Q: What surface of the target does this binder cover?

A: The target is an HPP family protein from Bradyrhizobium. The binder, a 72-residue minibinder, pairs its first strand with an exposed target strand and rests a helix alongside. All structures and binding outcomes here are computed, not measured.

Q: Here is the target: MYEFLQETVADNMTRSARSVAPEMTVGDLYRLFASDDYDAYPVLRDDVVVGFVTKLDALKVFAFTPDQMLPHYDDRMGTTVDEIMSCDVIAVEPDTNLQRVLHLMVSHRLKSLPVIDKYHQLVGIIAREDIMRALARCTKRQAPPLVPCETVRCLRLA

And the starting design: MRRRIRRRIAVAADPDVDGEPIEVVPASDLPPVAEFLREGAAVYFEDEDGDFFAVRDENGRARIYRDRLRRR

Computed backbone of the complex, before any changes:
């Protein structure tokens, strides 16, 4: 666990992160989500992050409102990313510690965050899976036994 | 006149700050930004006058700077 406190975004991020354009249709976005294992894409205009679009954003257009899905499916395929994306983006930098990233993910219920450099260019994406891999790596080298169940009873809140 | 903020990016890092802020305001004057300033983030935003960022000072105010590192 001490080694996890020294881990940075740069050493754990996906460097070849795919991004999407604001003008991309939701139909094309849905195909990307079906073929890729990402939960979200940064939205770029002129090499600048202008938004962030998730599987949930895409799904709100289509699938989990069945009556909306049937009568207007073709019209909804033409909706654009900029119409559904979040313009309130939380980003990190390559030298940000993973502990800080985890805090942001928990505080804001985020599954992934874009990584930008000092010039605001997208340089990667960091996801909960990356955090999990870093934790697993760090605990495997320092795998002392966890606290027994009897000790856990002492941690109960009133 | 209140700023009409179009887009926000909260970055969990310390930006390189050169010179004096163009404006120092109470964080409450920037409601879309204030939440992220409490997280200790630099908040980059765009309005009709250009691109800016804000950081929190020691007194809980927002120090606003022009974002001169952003490429067009």
């Amino acid at each position: 666990m001490y080694e996890f406190l020294q881990e940075t975004v740069a050493d754990n991020m996906t460097r070849s992160a795919r991004s999407v354009a604001p003008e991309m249709t939701v139909g094309d976005l849905y195909r990307l989500f079906a073929s890729d294992d990402y939960d979200a894409y940064p939205v770029l205009r002129d090499d600048v992050v202008v938004g962030f679009v998730t599987k949930l954003d895409a799904l709100k257009v289509f699938a989990f409102t069945p009556d909306q899905m049937l009568p207007h499916y073709d019209d909804r395929m033409g909706t654009t990313v900029d119409e559904i994306m979040s313009c309130d983006v939380i980003a990190v930098e390559p030298d940000t510690n993973l502990q800080r990233v985890l805090h942001l993910m928990v505080s804001h219920r985020l599954k992934s965050l874009p990584v930008i450099d000092k010039y605001h260019q997208l340089v990667g994406i960091i996801a909960r899976e990356d955090i999990m891999r870093a934790l697993a790596r760090c605990t495997k080298r320092q795998a002392p036994p966890l606290v027994p169940c009897e000790t856990v009873r002492c941690l109960r809140l009133a | 006149m209140r700023r009409r903020i179009r887009r926000r990016i909260a970055v969990a890092a310390d930006p390189d700050v050169d010179g004096e802020p163009i404006e120092v305001v109470p964080a409450s004057d920037l409601p879309p930004v204030a939440e992220f300033l409490r997280e200790g983030a630099a908040v980059y935003f765009e309005d009709e006058d250009g691109d800016f960022f804000a950081v929190r000072d020691e007194n809980g105010r927002a120090r606003i700077y022009r974002d001169r590192l952003r490429r067009r």

Do R7Y, R8Q and L69M together reduce the binder's affinity?

A: Yes, predicted affinity decreases, and the binder cannot be placed reliably. Binder Arg7 lay against target Val50, binder Arg8 formed a salt bridge with target Asp88, and binder Leu69 only grazed the surface. Losing the bridge may matter, but the swaps are not separated. The start remains the running best.

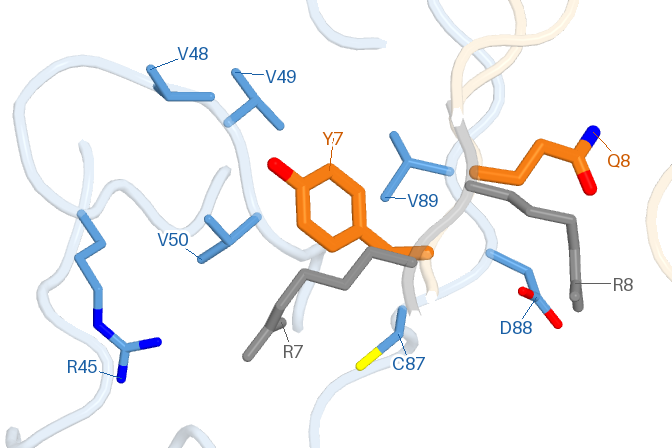
R7Y and R8Q overlaid on the earlier pose near target Val50 and Asp88, with old side chains gray, new ones orange and target residues blue. Only one of the repeated predictions is pictured each time, with dashes for its possible hydrogen bonds; a bond that most other predictions lack is treated as absent in the text.

Q: What happens to binding with A41E?

A: Predicted binding increases. Binder Ala41 hardly reached target Arg100, whereas glutamate extends from the loop to form a salt bridge with it. That charge pairing probably explains the gain, though nearby contacts also rearrange. A41E is kept.

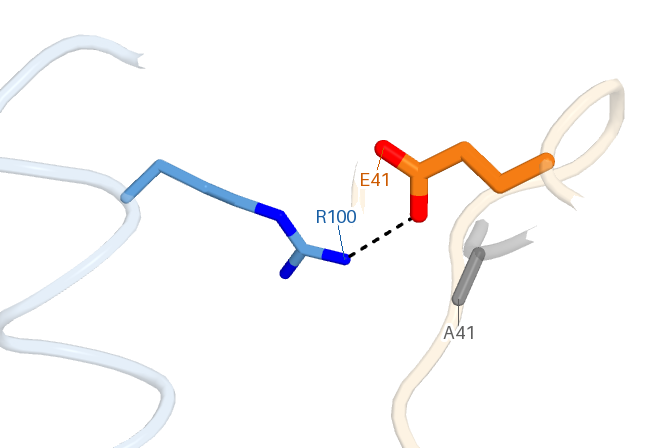
A41E beside target Arg100.

Q: Would you expect A10V to destabilise the complex?

A: Yes, the modelled complex is less stable. Valine retains this strand position's backbone hydrogen bonds to target Val89 and Ala91 and adds contact with target Ile90. Its branched side chain may crowd the paired strands, so the extra contact need not help. Alanine stays.

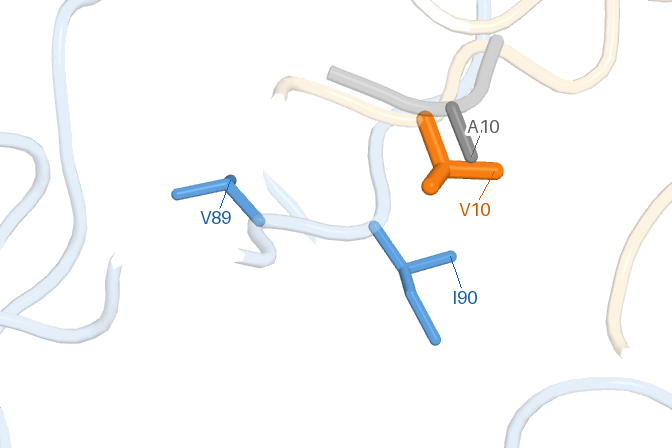
A10V beside target Val89 and Ile90.

Q: Does A10L weaken or strengthen the association?

A: It weakens it greatly in the prediction, leaving no dependable binding arrangement. Together with valine, this suggests little room for a side chain where the two backbones meet. The swap is dropped.

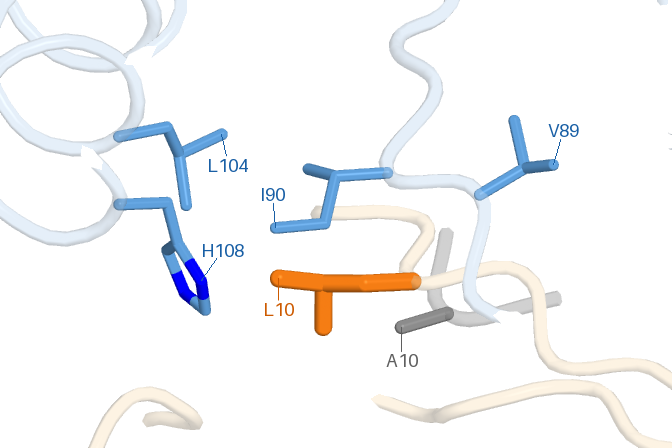
A10L with target Val89, Ile90, Leu104 and His108.

Q: What is the expected affinity change for A13Y?

A: A large predicted decrease. Binder Ala13 sits against target Glu93 just beyond the paired strand, and with tyrosine the binder's placement becomes uncertain. The ring may be too bulky there, and alanine is retained.

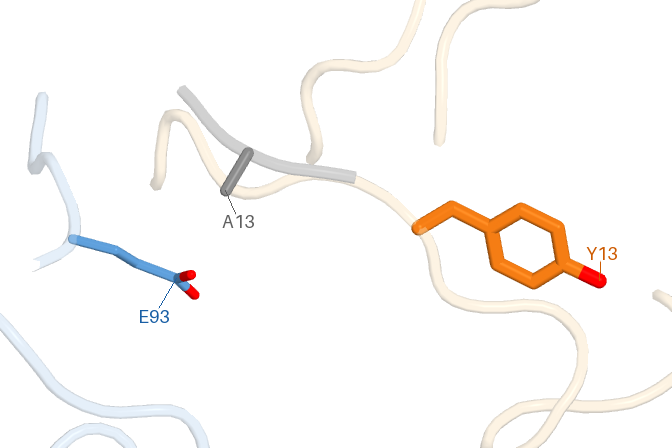
A13Y overlaid on the earlier pose beside target Glu93.

Q: Does a design with I5F, F36Y and F53L lose or gain affinity relative to the running best?

A: It gains predicted affinity, and all three swaps carry forward. In the binder's helix, Phe36 touched target His108 and made a backbone hydrogen bond to target Arg100. Tyrosine lacks that bond but lies against target Ile90, His108 and Leu110, a largely nonpolar patch suited to a ring. Binder positions 5 and 53 make no consistent contact before or after, though that does not prove tyrosine responsible.

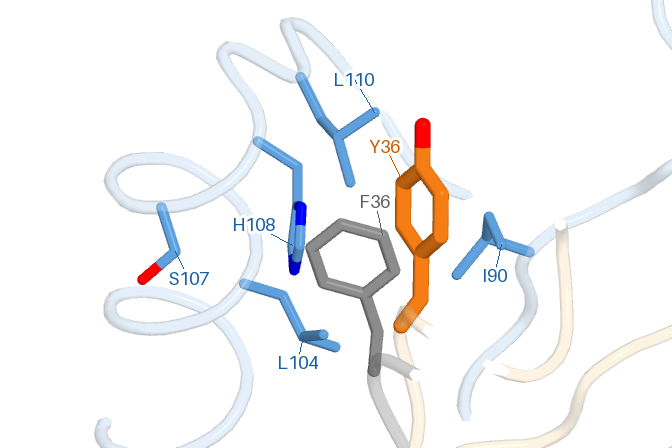
F36Y with target Ile90, His108 and Leu110.

Q: Does V33M reduce affinity?

A: No, predicted affinity seems steady. Either side chain at this helix position rests on target Asp88 and Ile90, while binder Tyr36 loses touch with target Leu110. The extra length apparently offers no net benefit, so valine stays.

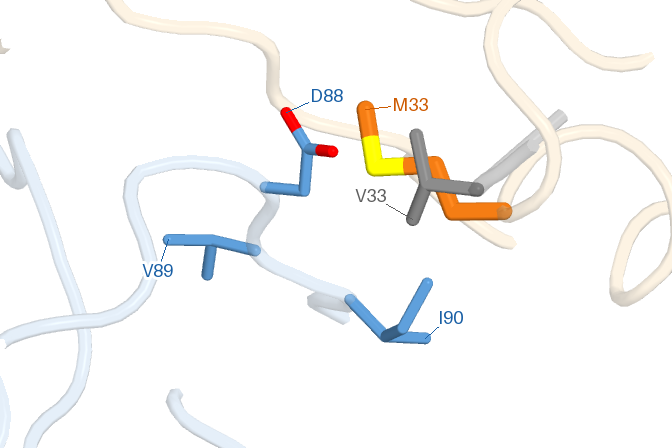
V33M beside target Asp88 and Ile90.

Q: What does R7A do to binding?

A: Binding is predicted to increase, making this the running best. Alanine keeps arginine's contact with target Val50. Binder Phe5 now reaches target Asp82 and Met85, and binder Asp67 hydrogen-bonds to target His120. Removing a long, charged side chain may let the loop settle closer.

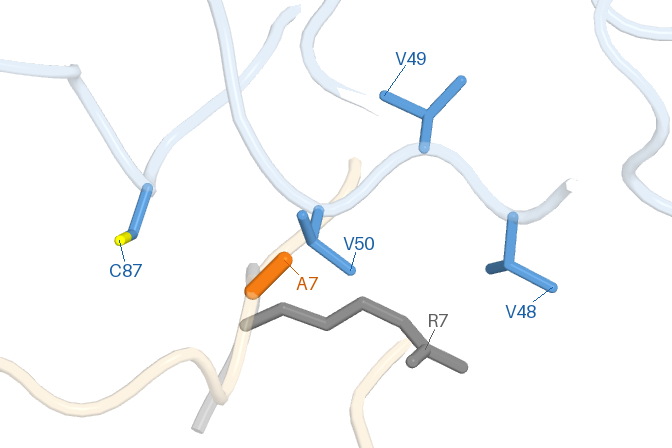
R7A with target Val50 and Cys87.

Q: Would F5I, D14E and L37V destabilise the complex?

A: No, it is predicted to be more stable, and all three are kept. At binder position 5, isoleucine retains target Pro22, Arg45 and Met85 and trades Asp82 for the nonpolar Val50. Binder positions 14 and 37 have little or no contact either way. Binder Arg2 also gains a salt bridge with target Asp46. No single swap can take the credit.

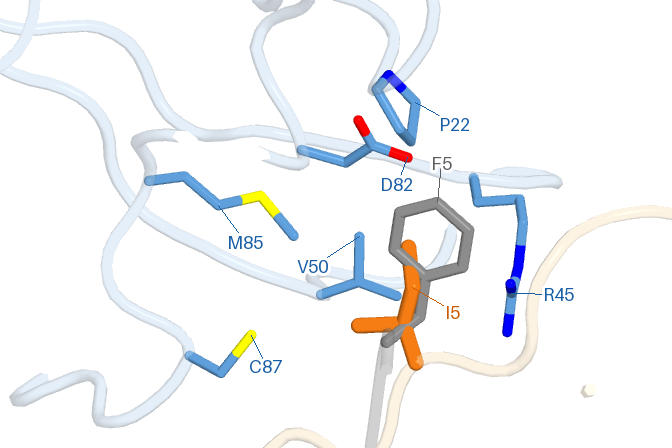
F5I among target Pro22, Arg45, Val50 and Met85.

Q: Does R38P strengthen or weaken the association?

A: It weakens it sharply in the model, and no clear pose emerges. Binder Arg38 lay against target Arg100 despite their like charges. Proline removes that repulsion, but also removes the long side chain and restricts the backbone, perhaps distorting the loop. Arginine stays.

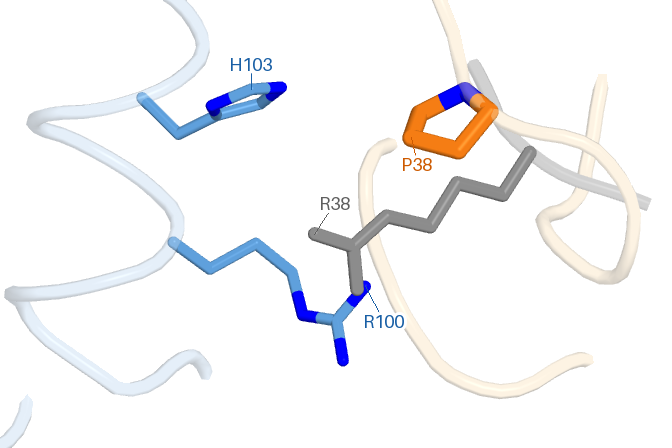
R38P near target Arg100 and His103.

Q: What affinity change is expected from A10F, A12F and E41A?

A: A large computed decrease, so none is kept. The binder shifts: its Phe10 keeps the strand bonds and touches target Asp88 and Ile90, while its Phe12 loses the backbone bond to target Ala91 and meets target Ile90, Arg100 and Leu104. E41A removes the bridge to target Arg100. Crowding and lost charge pairing may both contribute.

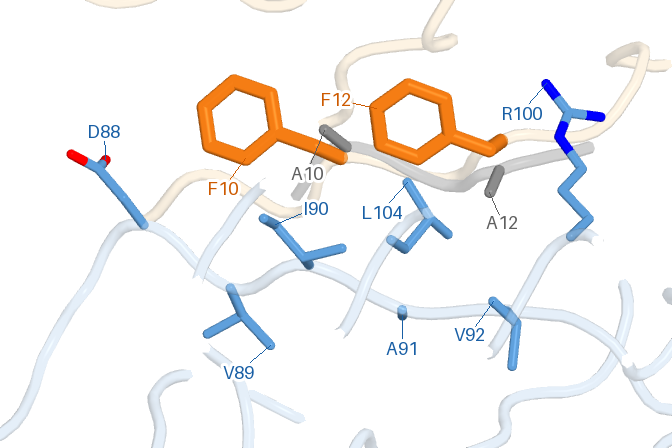
A10F and A12F with target Ile90, Ala91, Arg100 and Leu104.

Q: Does V33Y lose or gain affinity against the running best?

A: It loses a great deal of predicted affinity and is dropped. Tyrosine touches target Asp88 and Ile90 just as valine did, while binder Arg2 loses its bridge to target Asp46. The local contacts do not explain so large a loss.

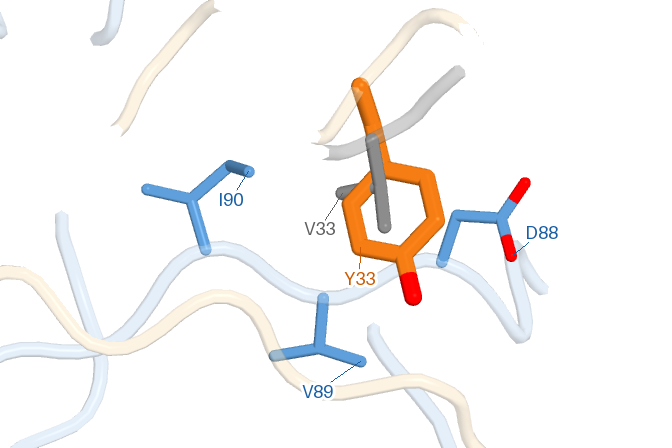
V33Y beside target Asp88 and Ile90.

Q: Do I5F, A10V and R38P reduce affinity?

A: Yes, predicted affinity falls steeply, with no trustworthy pose. The swaps alter the binder's contact with target Val50 and Met85, its paired strand, and its loop beside target Arg100. A10V and R38P each hurt alone, so the part played by I5F is unclear. None carries forward.

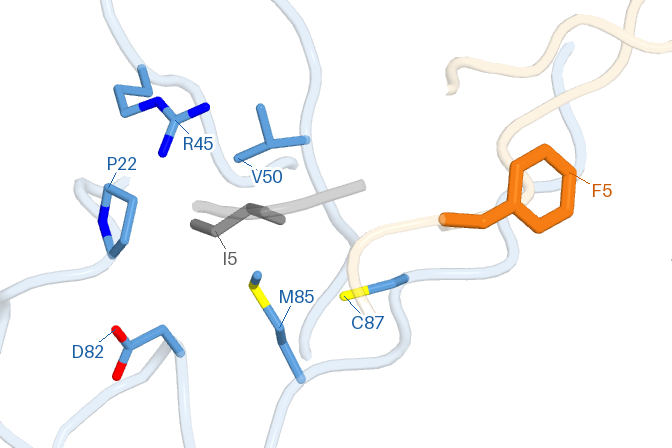
I5F overlaid on the earlier pose near target Pro22, Val50 and Met85.

Q: What happens to binding if R8Y is introduced?

A: Modelled binding decreases greatly. Tyrosine preserves the backbone bonds to target Cys87 and Val89 but cannot replace arginine's salt bridge with target Asp88, and binder Arg2 loses its bridge too. Positive charge appears valuable here, and arginine stays.

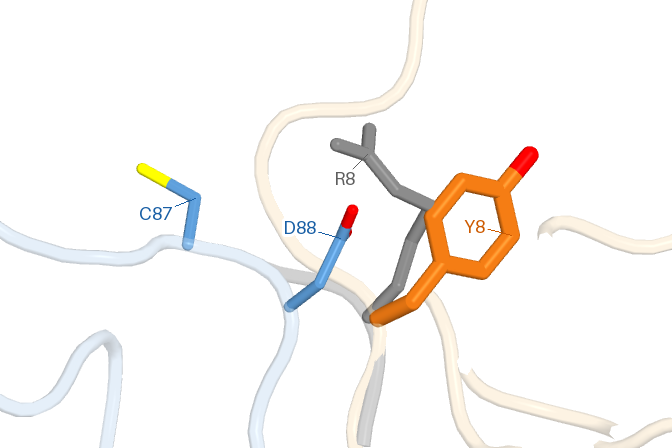
R8Y beside target Cys87 and Asp88.

Q: Would you expect Y44L, R71T and R72Q to destabilise the complex?

A: Yes, it is predicted to be far less stable, with no reliable placement. Binder Tyr44 rested on target His120, while binder Arg71 only brushed the target and binder Arg72 had no lasting contact. Losing the ring is a plausible but unisolated cause. All three are dropped.

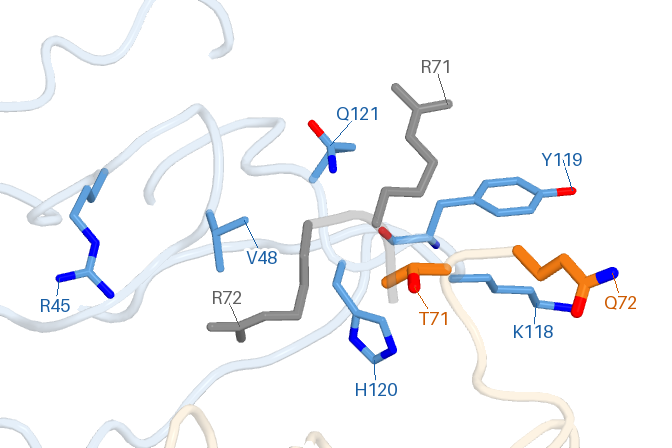
R71T and R72Q overlaid on the earlier pose near target Val48, Tyr119 and Gln121.

Q: Do R2F, R4N and R72M weaken or strengthen the association?

A: They are predicted to weaken it greatly, and none is kept. R2F removes the bridge to target Asp46, and binder positions 2 through 5 lose contact with target Arg45. Binder Met72 newly touches target Asp46, Asp47 and Val48, which apparently cannot make up for a loosened N-terminal segment.

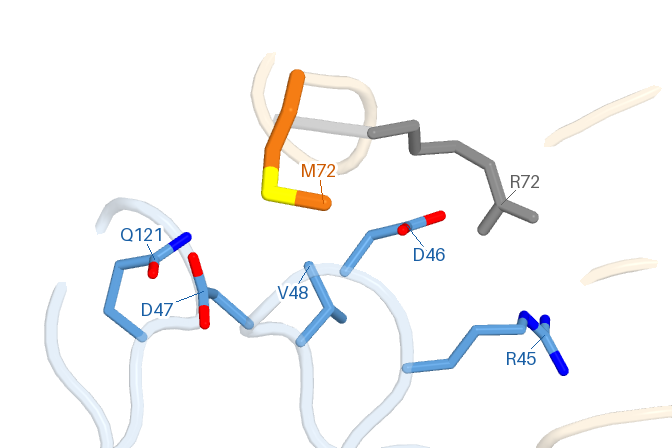
R72M with target Asp46, Asp47 and Val48.

Q: What is the expected affinity change for I9A?

A: A large predicted decrease, with no well-defined pose. Binder Ile9 nestled against target Val49 and Val89, and alanine is probably too small to cover that hydrophobic patch. Isoleucine stays.

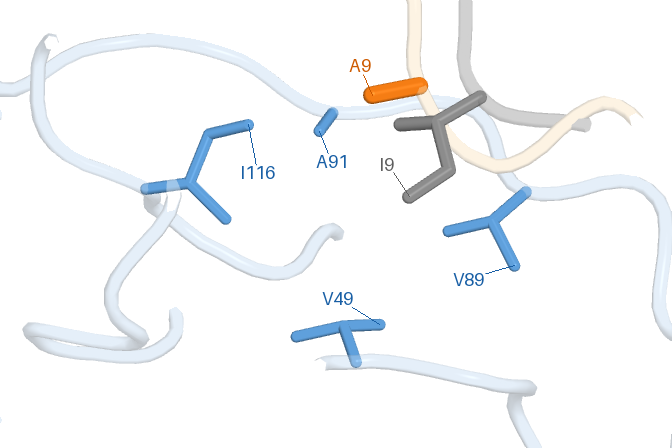
I9A overlaid on the earlier pose near target Val49, Val89, Ala91 and Ile116.

Q: Which design is best overall?

A: The one carrying R7A, D14E, F36Y, L37V, A41E and F53L, with position 5 back to isoleucine. It is predicted to bind far better than the start, with a confidently modelled interface.

Its sequence is: MRRRIRARIAVAAEPDVDGEPIEVVPASDLPPVAEYVREGEAVYFEDEDGDFLAVRDENGRARIYRDRLRRR

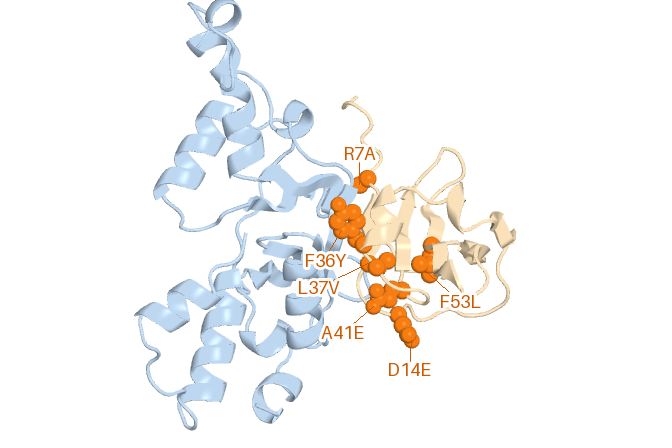
The final complex, with the target pale blue, the binder pale orange and side chains that differ from the start as orange spheres.

Q: What does this target want from a binder?

A: The predictions favor backbone pairing between binder positions 8 to 12 and target Cys87, Val89 and Ala91. Along that stretch, they favor binder Arg8 opposite target Asp88, a substantial hydrophobic side chain like binder Ile9 against target Val49 and Val89, and small alanines at binder positions 7, 10 and 13. Beyond it, they favor an acidic residue at binder position 41 facing target Arg100.

Support for other contacts comes only from combined swaps: binder Arg2 with target Asp46, binder Ile5 with target Val50 and Met85, binder Tyr36 with target Ile90 and His108, and binder Tyr44 with target His120.

In the binder, the predictions argue against bulk at positions 10 and 13, tyrosine at 33, proline at 38, trimming Ile9 to alanine and giving up the salt bridges.